# Minibinder mutations against NADH-quinone oxidoreductase subunit E

The target was NADH-quinone oxidoreductase subunit E from Candidatus Tectomicrobia.

Target sequence: MAVELSRESREQIEQLIERYPTRRAVMLPALHIVTKEFQLLDDDVCQAVADVLQLPMVDVKGVATFYDMFPTEPRGKHQLLVCINLPCALNGGRRVLRYLEGKLGIQAGETTPDGRCTLKGLECLAACDRAPMMYVNEDLHGELTEDKLDQLLGGLT

Starting binder: GEEELEFLKEIFENDYEMFEMLRRKAEKNPANPERAFRYMKNLLEDDRKYLEQFERAGLDSEEARELKEEIEELIEEIEEMLEIIEEMMRR

Backbone model:
């Protein structure tokens, strides 16, 4: 039941706490750090983050569930989060999503039958000036073409 | 020094990303803006403290002055968006 953050993740978060103006300001960076370590931010992971930040667990979970990029529900081994915010959608984001649906044999919101990939549309990517964009796990990729998409998919294990 | 400036840039980039996410969430879900409002108020409070830290650091390069202006602009954008969200909540 108890989850411990790795020493590396804990130390990264603690270093941010020393330099950020408040512990609350570290929330989003801390969630990004632990997302790299854990594939699912369940209550035990959120509690571990809350312990390091010295904030209520409900506040950590509230932030984690509010933003679309954090995996608070069981998902495939890899997450493909395509930006469909209006500017990205106008610049080919929906085309990227359809291409991936065809390539993976699933629809957005689904996980491949072998459990390797979850595909999802996402509205909370920041700078859309590099559209079309997608997160592959926690890595942001922009200016996506079919060739780049094939390369990214081929690199997944 | 330059290491302090790089760290302050990182904080600004994180906070700008948070603001953009909160703004988009509020715009996409205008019927239920209360969480976006609360998180944006927290961001404003943090950014005001961040500006105080920036001023105490005493950085005076051109790059530092540009970053300070960006932080001040972000604070103004947050204040404006909070007024918009507050209006949504009165409905």
């Amino acid at each position: 039941m108890a989850v411990e953050l790795s020493r590396e993740s804990r130390e990264q978060i603690e270093q941010l706490i020393e330099r950020y103006p408040t512990r609350r300001a570290v929330m989003l960076p801390a969630l990004h750090i632990v997302t790299k370590e854990f594939q699912l931010l369940d209550d035990d992971v959120c509690q571990a983050v809350a312990d390091v930040l010295q904030l209520p667990m409900v506040d950590v979970k509230g932030v984690a569930t509010f933003y679309d990029m954090f995996p608070t529900e069981p998902r495939g081994k890899h997450q493909l989060l395509v930006c469909i915010n209006l500017p990205c959608a106008l610049n080919g984001g929906r085309r990227v999503l359809r291409y991936l649906e065809g390539k993976l044999g699933i629809q957005a919101g689904e996980t491949t039958p072998d459990g390797r990939c979850t595909l999802k549309g996402l509205e909370c990517l920041a700078a859309c000036d590099r559209a079309p964009m997608m997160y592959v796990n926690e890595d942001l990729h922009g200016e996506l073409t079919e060739d780049k998409l094939d390369q990214l998919l081929g690199g997944l294990t | 020094g330059e290491e302090e400036l790089e760290f302050l840039k990182e904080i600004f980039e994180n906070d700008y990303e948070m603001f953009e996410m909160l703004r988009r969430k509020a715009e996409k879900n205008p019927a239920n803006p209360e969480r976006a409002f609360r998180y944006m108020k927290n961001l404003l409070e943090d950014d005001r403290k961040y500006l105080e830290q920036f001023e105490r650091a005493g950085l005076d390069s051109e790059e530092a002055r540009e970053l300070k202006e960006e932080i001040e602009e972000l604070i103004e954008e947050i204040e404006e968006m909070l007024e918009i969200i507050e209006e949504m909540m009165r409905r």

All structures were predicted, and the binding outcomes were computed from them rather than measured.

## Helix 1 and its neighbours

Relative to the starting binder, M18E/M21Y strengthened the predicted interaction. E18 kept the methionine's packing on target L28 and added a hydrogen bond to Y67. Y21 stayed against target Y67 and C124 while hydrogen-bonding to D68 and the F66 backbone. Both mutations added polar bonds while retaining packing, a plausible source of the gain. This mutant became the parent sequence.

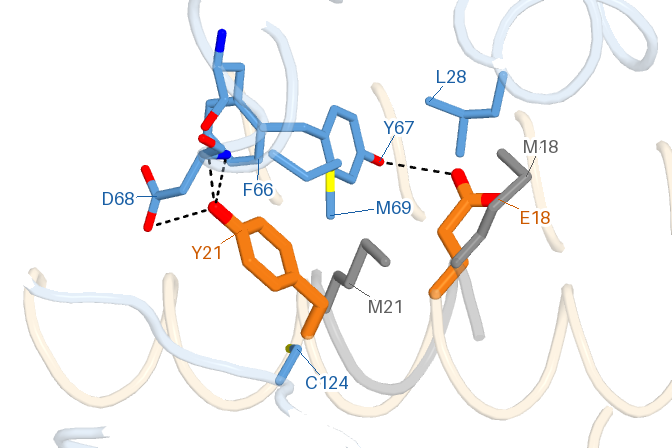
M18E/M21Y near target F66, Y67 and D68, with old side chains gray, new ones orange and target residues blue. These views use one predicted model apiece and draw its polar contacts as dashes; the discussion ignores those that don't recur across predictions.

The F7M/L22A mutant was predicted to bind far more weakly than the parent sequence. F7 had rested on target R19 and Y20, and L22 on F66. Alanine may have left F66 poorly covered, but the mutant had no reliable pose to confirm this.

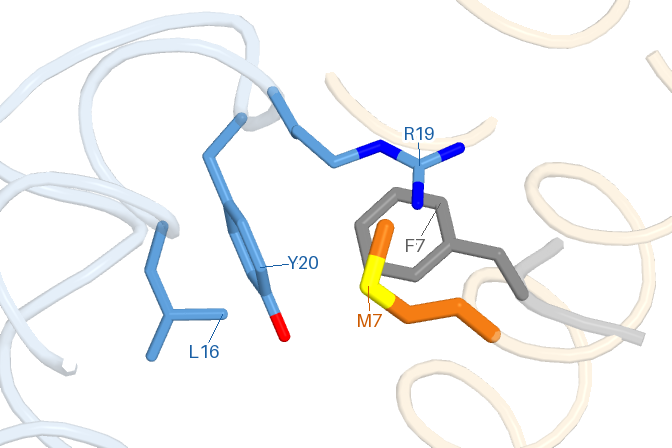
F7M laid onto the earlier pose, near target L16, R19 and Y20.

The predicted effect of E27Y/K28R/K49I was neutral, and the parent sequence stayed. Binder position 27 made no lasting contact with either side chain, R28 preserved the salt bridge to target E123, and I49 kept target P21 but let go of T22.

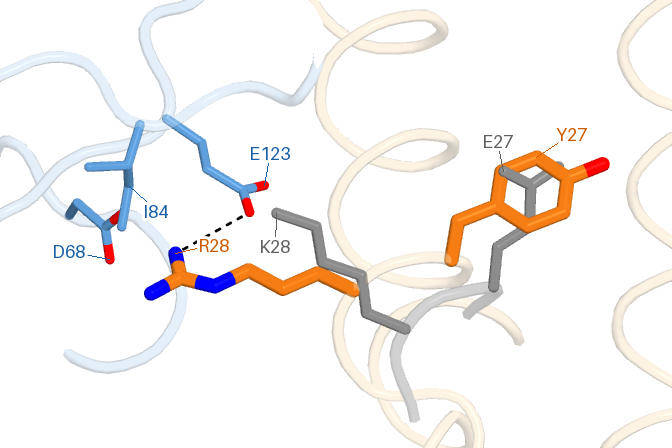
E27Y/K28R near target D68, I84 and E123.

Compared with the parent sequence, K28R/Y50L strengthened the modelled interaction and was carried forward. R28 again paired with target E123. Y50 had packed on target Y20 and P21, whereas L50 only grazed P21, so the contacts did not explain the gain.

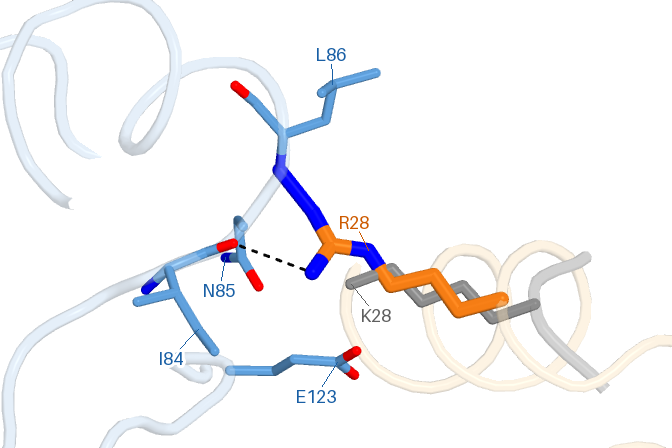
K28R near target N85 and E123.

For F7Q/Y21H, predicted binding was weaker than that of the parent sequence. Q7 kept target R19 but lost Y20. H21 still touched target Y67 and M69, but gave up F66, E123, L125 and the bond to the D68 backbone, perhaps because histidine has less reach than tyrosine.

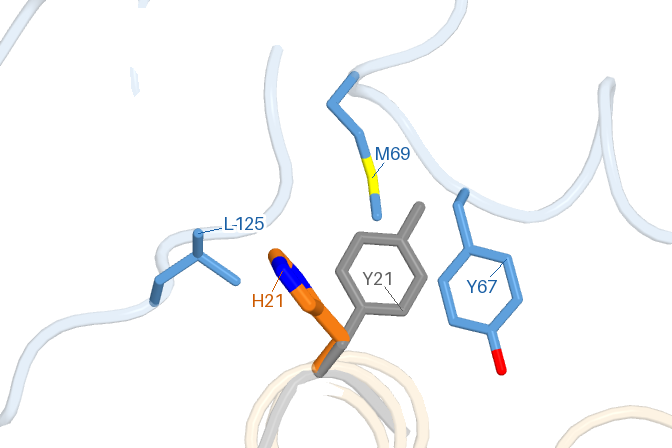
Y21H near target Y67, M69 and L125, with the old binder laid onto the new pose.

The effect of F7Y/I11L/N42K on predicted binding was strongly negative. The original residues had packed on the target's R19–P21 stretch and R24, and the mutant could not be placed with confidence. Lysine beside target R24 could be repulsive, though the other mutations may have contributed.

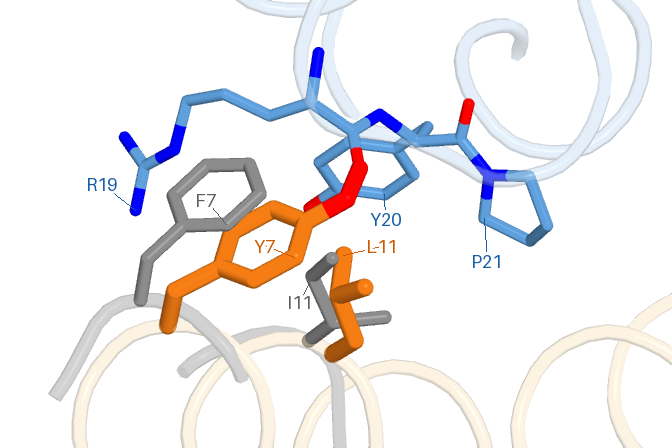
F7Y/I11L near target R19, Y20 and P21.

## The helix 2 face and the contacts opposite it

Relative to the parent sequence, R35M/Q53M weakened the predicted interaction. M35 still packed on target F66, and M53 lay against P21. However, R35 and Q53 had hydrogen-bonded to the backbones of target G62 and R19, respectively, which methionine side chains could not do.

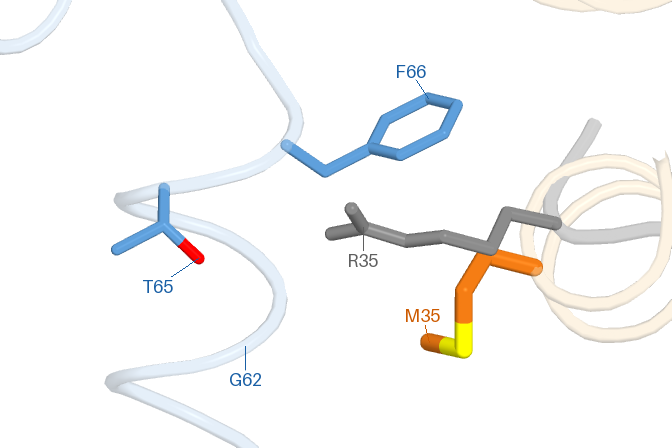
R35M near target G62, T65 and F66.

The R28K/Y39L mutant was expected to bind far more weakly than the parent sequence. K28 retained the salt bridge to target E123, making Y39L the likelier cause. Y39 had packed on target V63, F66 and Y67 and bonded to the G62 backbone. Leucine, shorter and without a hydroxyl, reached only F66.

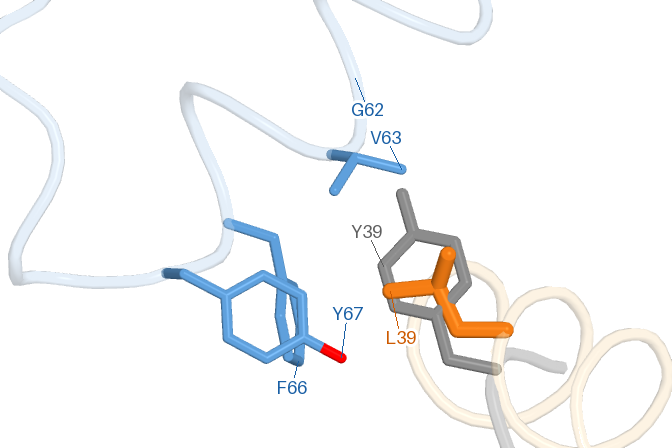
Y39L near target G62, V63, F66 and Y67.

The computed effect of E17F/D47T/K49I was positive, giving a new parent sequence. E17 had merely brushed target L125–A127, whereas F17 packed on M69, a suitable partner for an aromatic ring. I49 moved its contact from target T22 to P21, and binder position 47 remained uninvolved. The new hydrophobic packing probably helped, although no mutation was isolated.

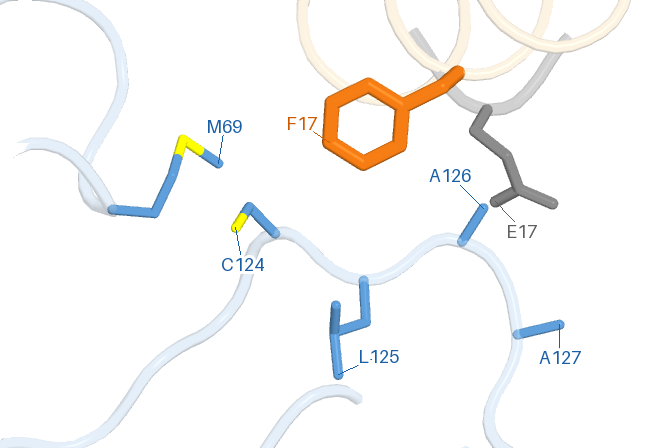
E17F near target M69 and C124–A127.

## Around the target's R19–R24 stretch

Relative to the parent sequence, F7S/N42D/L67A left the predicted interaction neither stronger nor weaker and was not kept. S7 traded packing on target R19 and Y20 for a hydrogen bond to R19. Binder E10 and D42 gained salt bridges to target R19 and R24, respectively, while binder position 67 had no persistent contact. The new polar bonds may only have offset the lost packing.

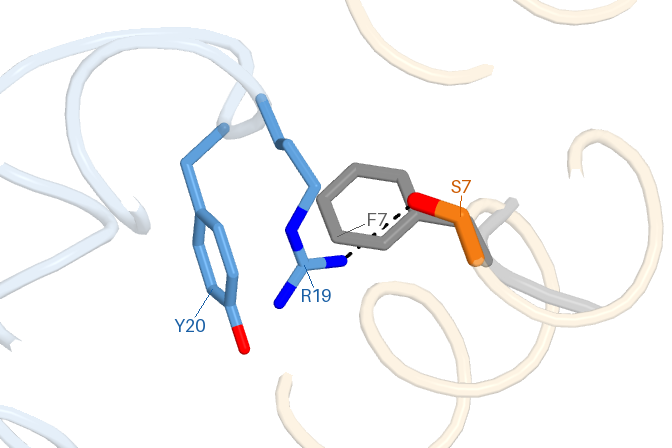
F7S near target R19 and Y20.

For E10F/L50V, modelled binding was weaker than that of the parent sequence. F10 packed on target Y20, which E10 had hardly reached, and V50 grazed P21 as leucine had. Elsewhere, binder I11 lost target P21 and binder R24 lost target A126, so the added ring may have come at the cost of the wider fit.

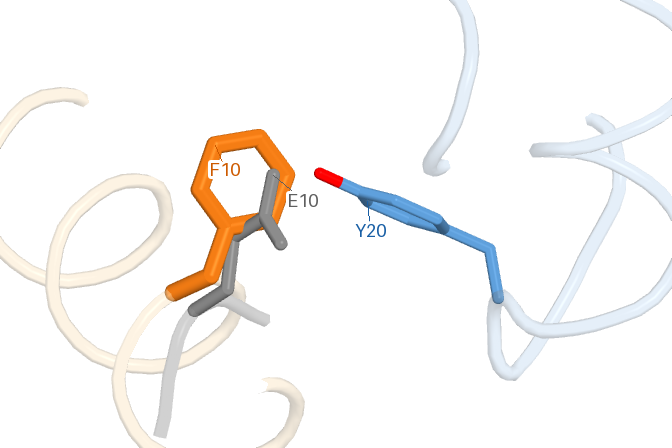
E10F near target Y20.

## The target's F66–M69 patch and its surroundings

The predicted effect of Y21H/N42H was strongly negative. H42 added a hydrogen bond to target R24, but H21 again held only target Y67 and M69, losing F66, C124 and the bonds to D68. The recurring loss suggested that this site needed tyrosine's full length and hydroxyl.

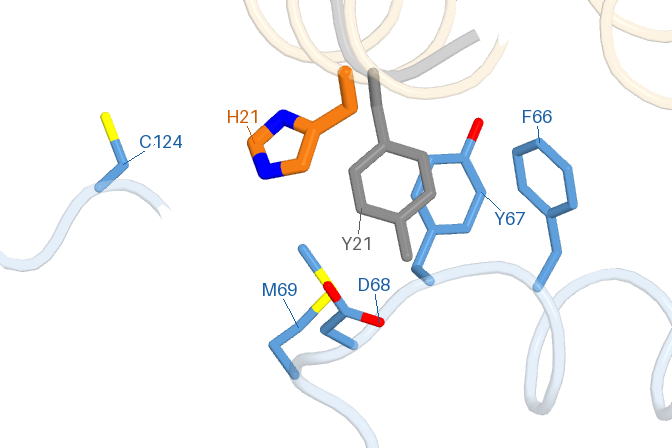
Y21H near target F66–M69 and C124.

Against the parent sequence, Y21D/R35H made the predicted interaction far weaker, leaving no dependable pose. Both original residues had packed on target F66. Aspartate at 21 removed the ring and would put a negative charge near target D68, a likely penalty, though not separable from that of H35.

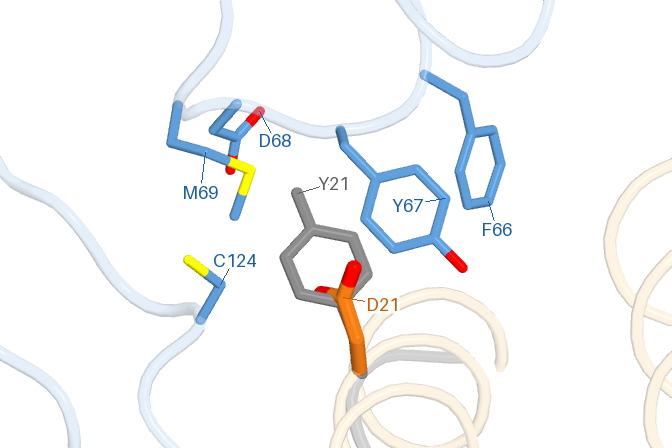
Y21D laid onto the earlier pose, near target F66–M69 and C124.

The F7S/R35M mutant was predicted to bind more strongly than the parent sequence and replaced it. S7 again hydrogen-bonded to target R19, with binder E10 forming a salt bridge alongside, and binder F17 gained target L28. M35 preserved the packing on target F66. R35 had already lost its G62 bond in this parent sequence, which may explain why methionine fared differently than before. Neither mutation could be credited alone.

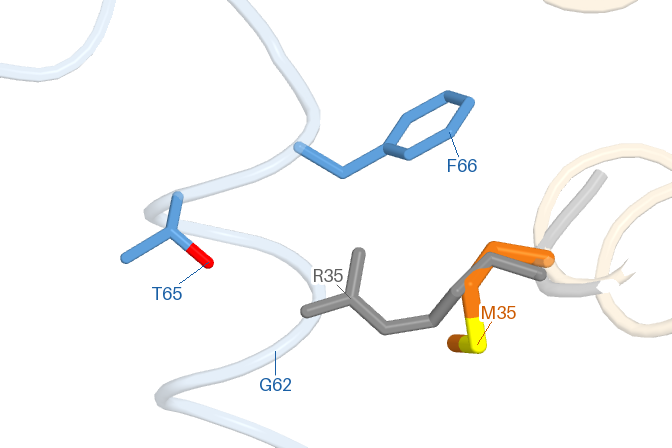
R35M near target G62, T65 and F66.

## The target's P21 loop and L28 surface

The modelled effect of D15A/N42D/Q53M was neutral, and the parent sequence stayed. Binder position 15 had no stable contact, and D42 packed on target R24 as asparagine had, this time without a salt bridge. M53 exchanged the bond to the target R19 backbone for packing on Y20, apparently an even trade.

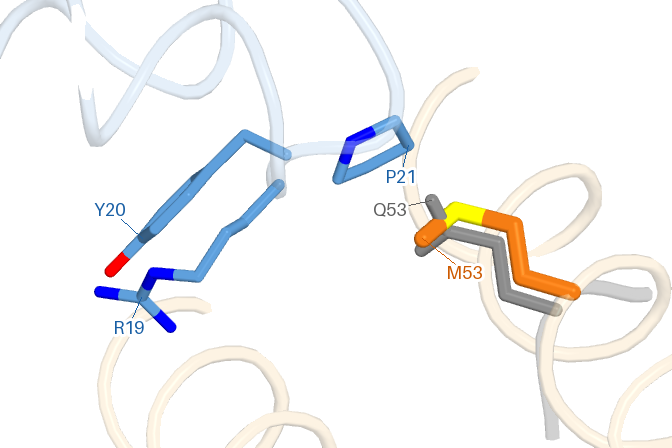
Q53M near target R19, Y20 and P21.

Relative to the parent sequence, R28V/I49F weakened the predicted interaction. V28 added target N85 to its contact with E123, and F49 added T22 to P21. These extra contacts did not account for the decline, though removing a positive charge beside target E123 might have.

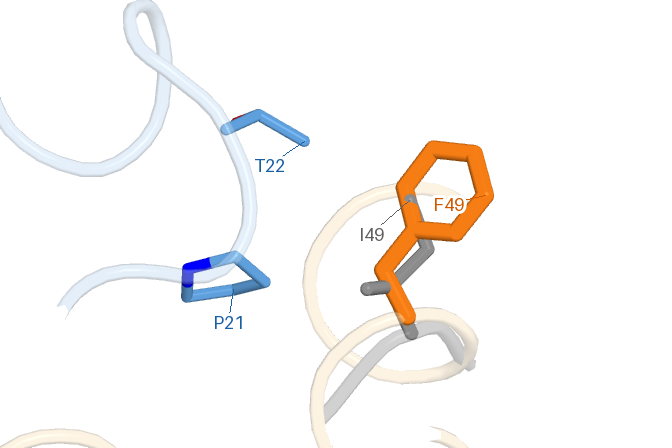
I49F near target P21 and T22.

For S7Q/F17Q, predicted binding was weaker than that of the parent sequence. Q7 touched target R19 without serine's hydrogen bond. Q17 made no lasting contact where F17 had covered target L28 and M69, consistent with that surface preferring a hydrophobic ring.

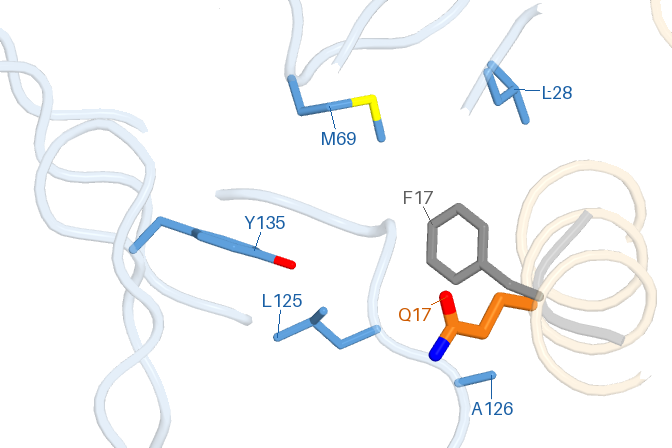
F17Q near target L28, M69, L125, A126 and Y135.

## The whole interface

The best design carried F7S/E17F/M18E/M21Y/K28R/R35M/D47T/K49I/Y50L. It had a confidently modelled interface and was predicted to bind far more strongly than the starting binder.

Final binder: GEEELESLKEIFENDYFEFEYLRRKAERNPANPEMAFRYMKNLLEDTRILLEQFERAGLDSEEARELKEEIEELIEEIEEMLEIIEEMMRR

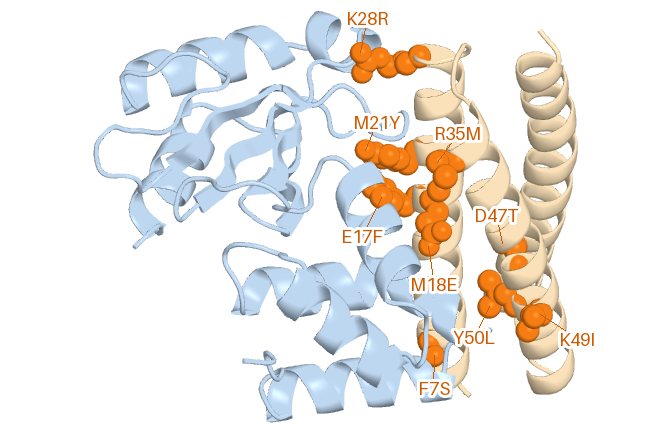
The final complex, with the target pale blue, the binder pale orange and side chains changed from the start as orange spheres.

The predictions favored tyrosines at binder positions 21 and 39, which packed around target F66 while hydrogen-bonding to D68 and the G62–V63 backbone, respectively. They also favored hydrophobic support, with F17 on target L28 and M69, L22 and M35 on F66, and I11 and I49 on P21.

Around this core, the favored design met the target's charges with complementary side chains: binder S7 and E10 at R19, E45 and D46 at R24, R38 at D59, K25 at D68, and R28 near E123. Several of these were never varied, and all mutations came in combinations, so individual contributions remained inferences.

The predictions argued most strongly against shortening either tyrosine. Mutants with glutamine at 7, alanine at 22, valine at 28 or lysine at 42 also fared worse, as did those with phenylalanine at 10 or 49, despite the extra packing those rings made.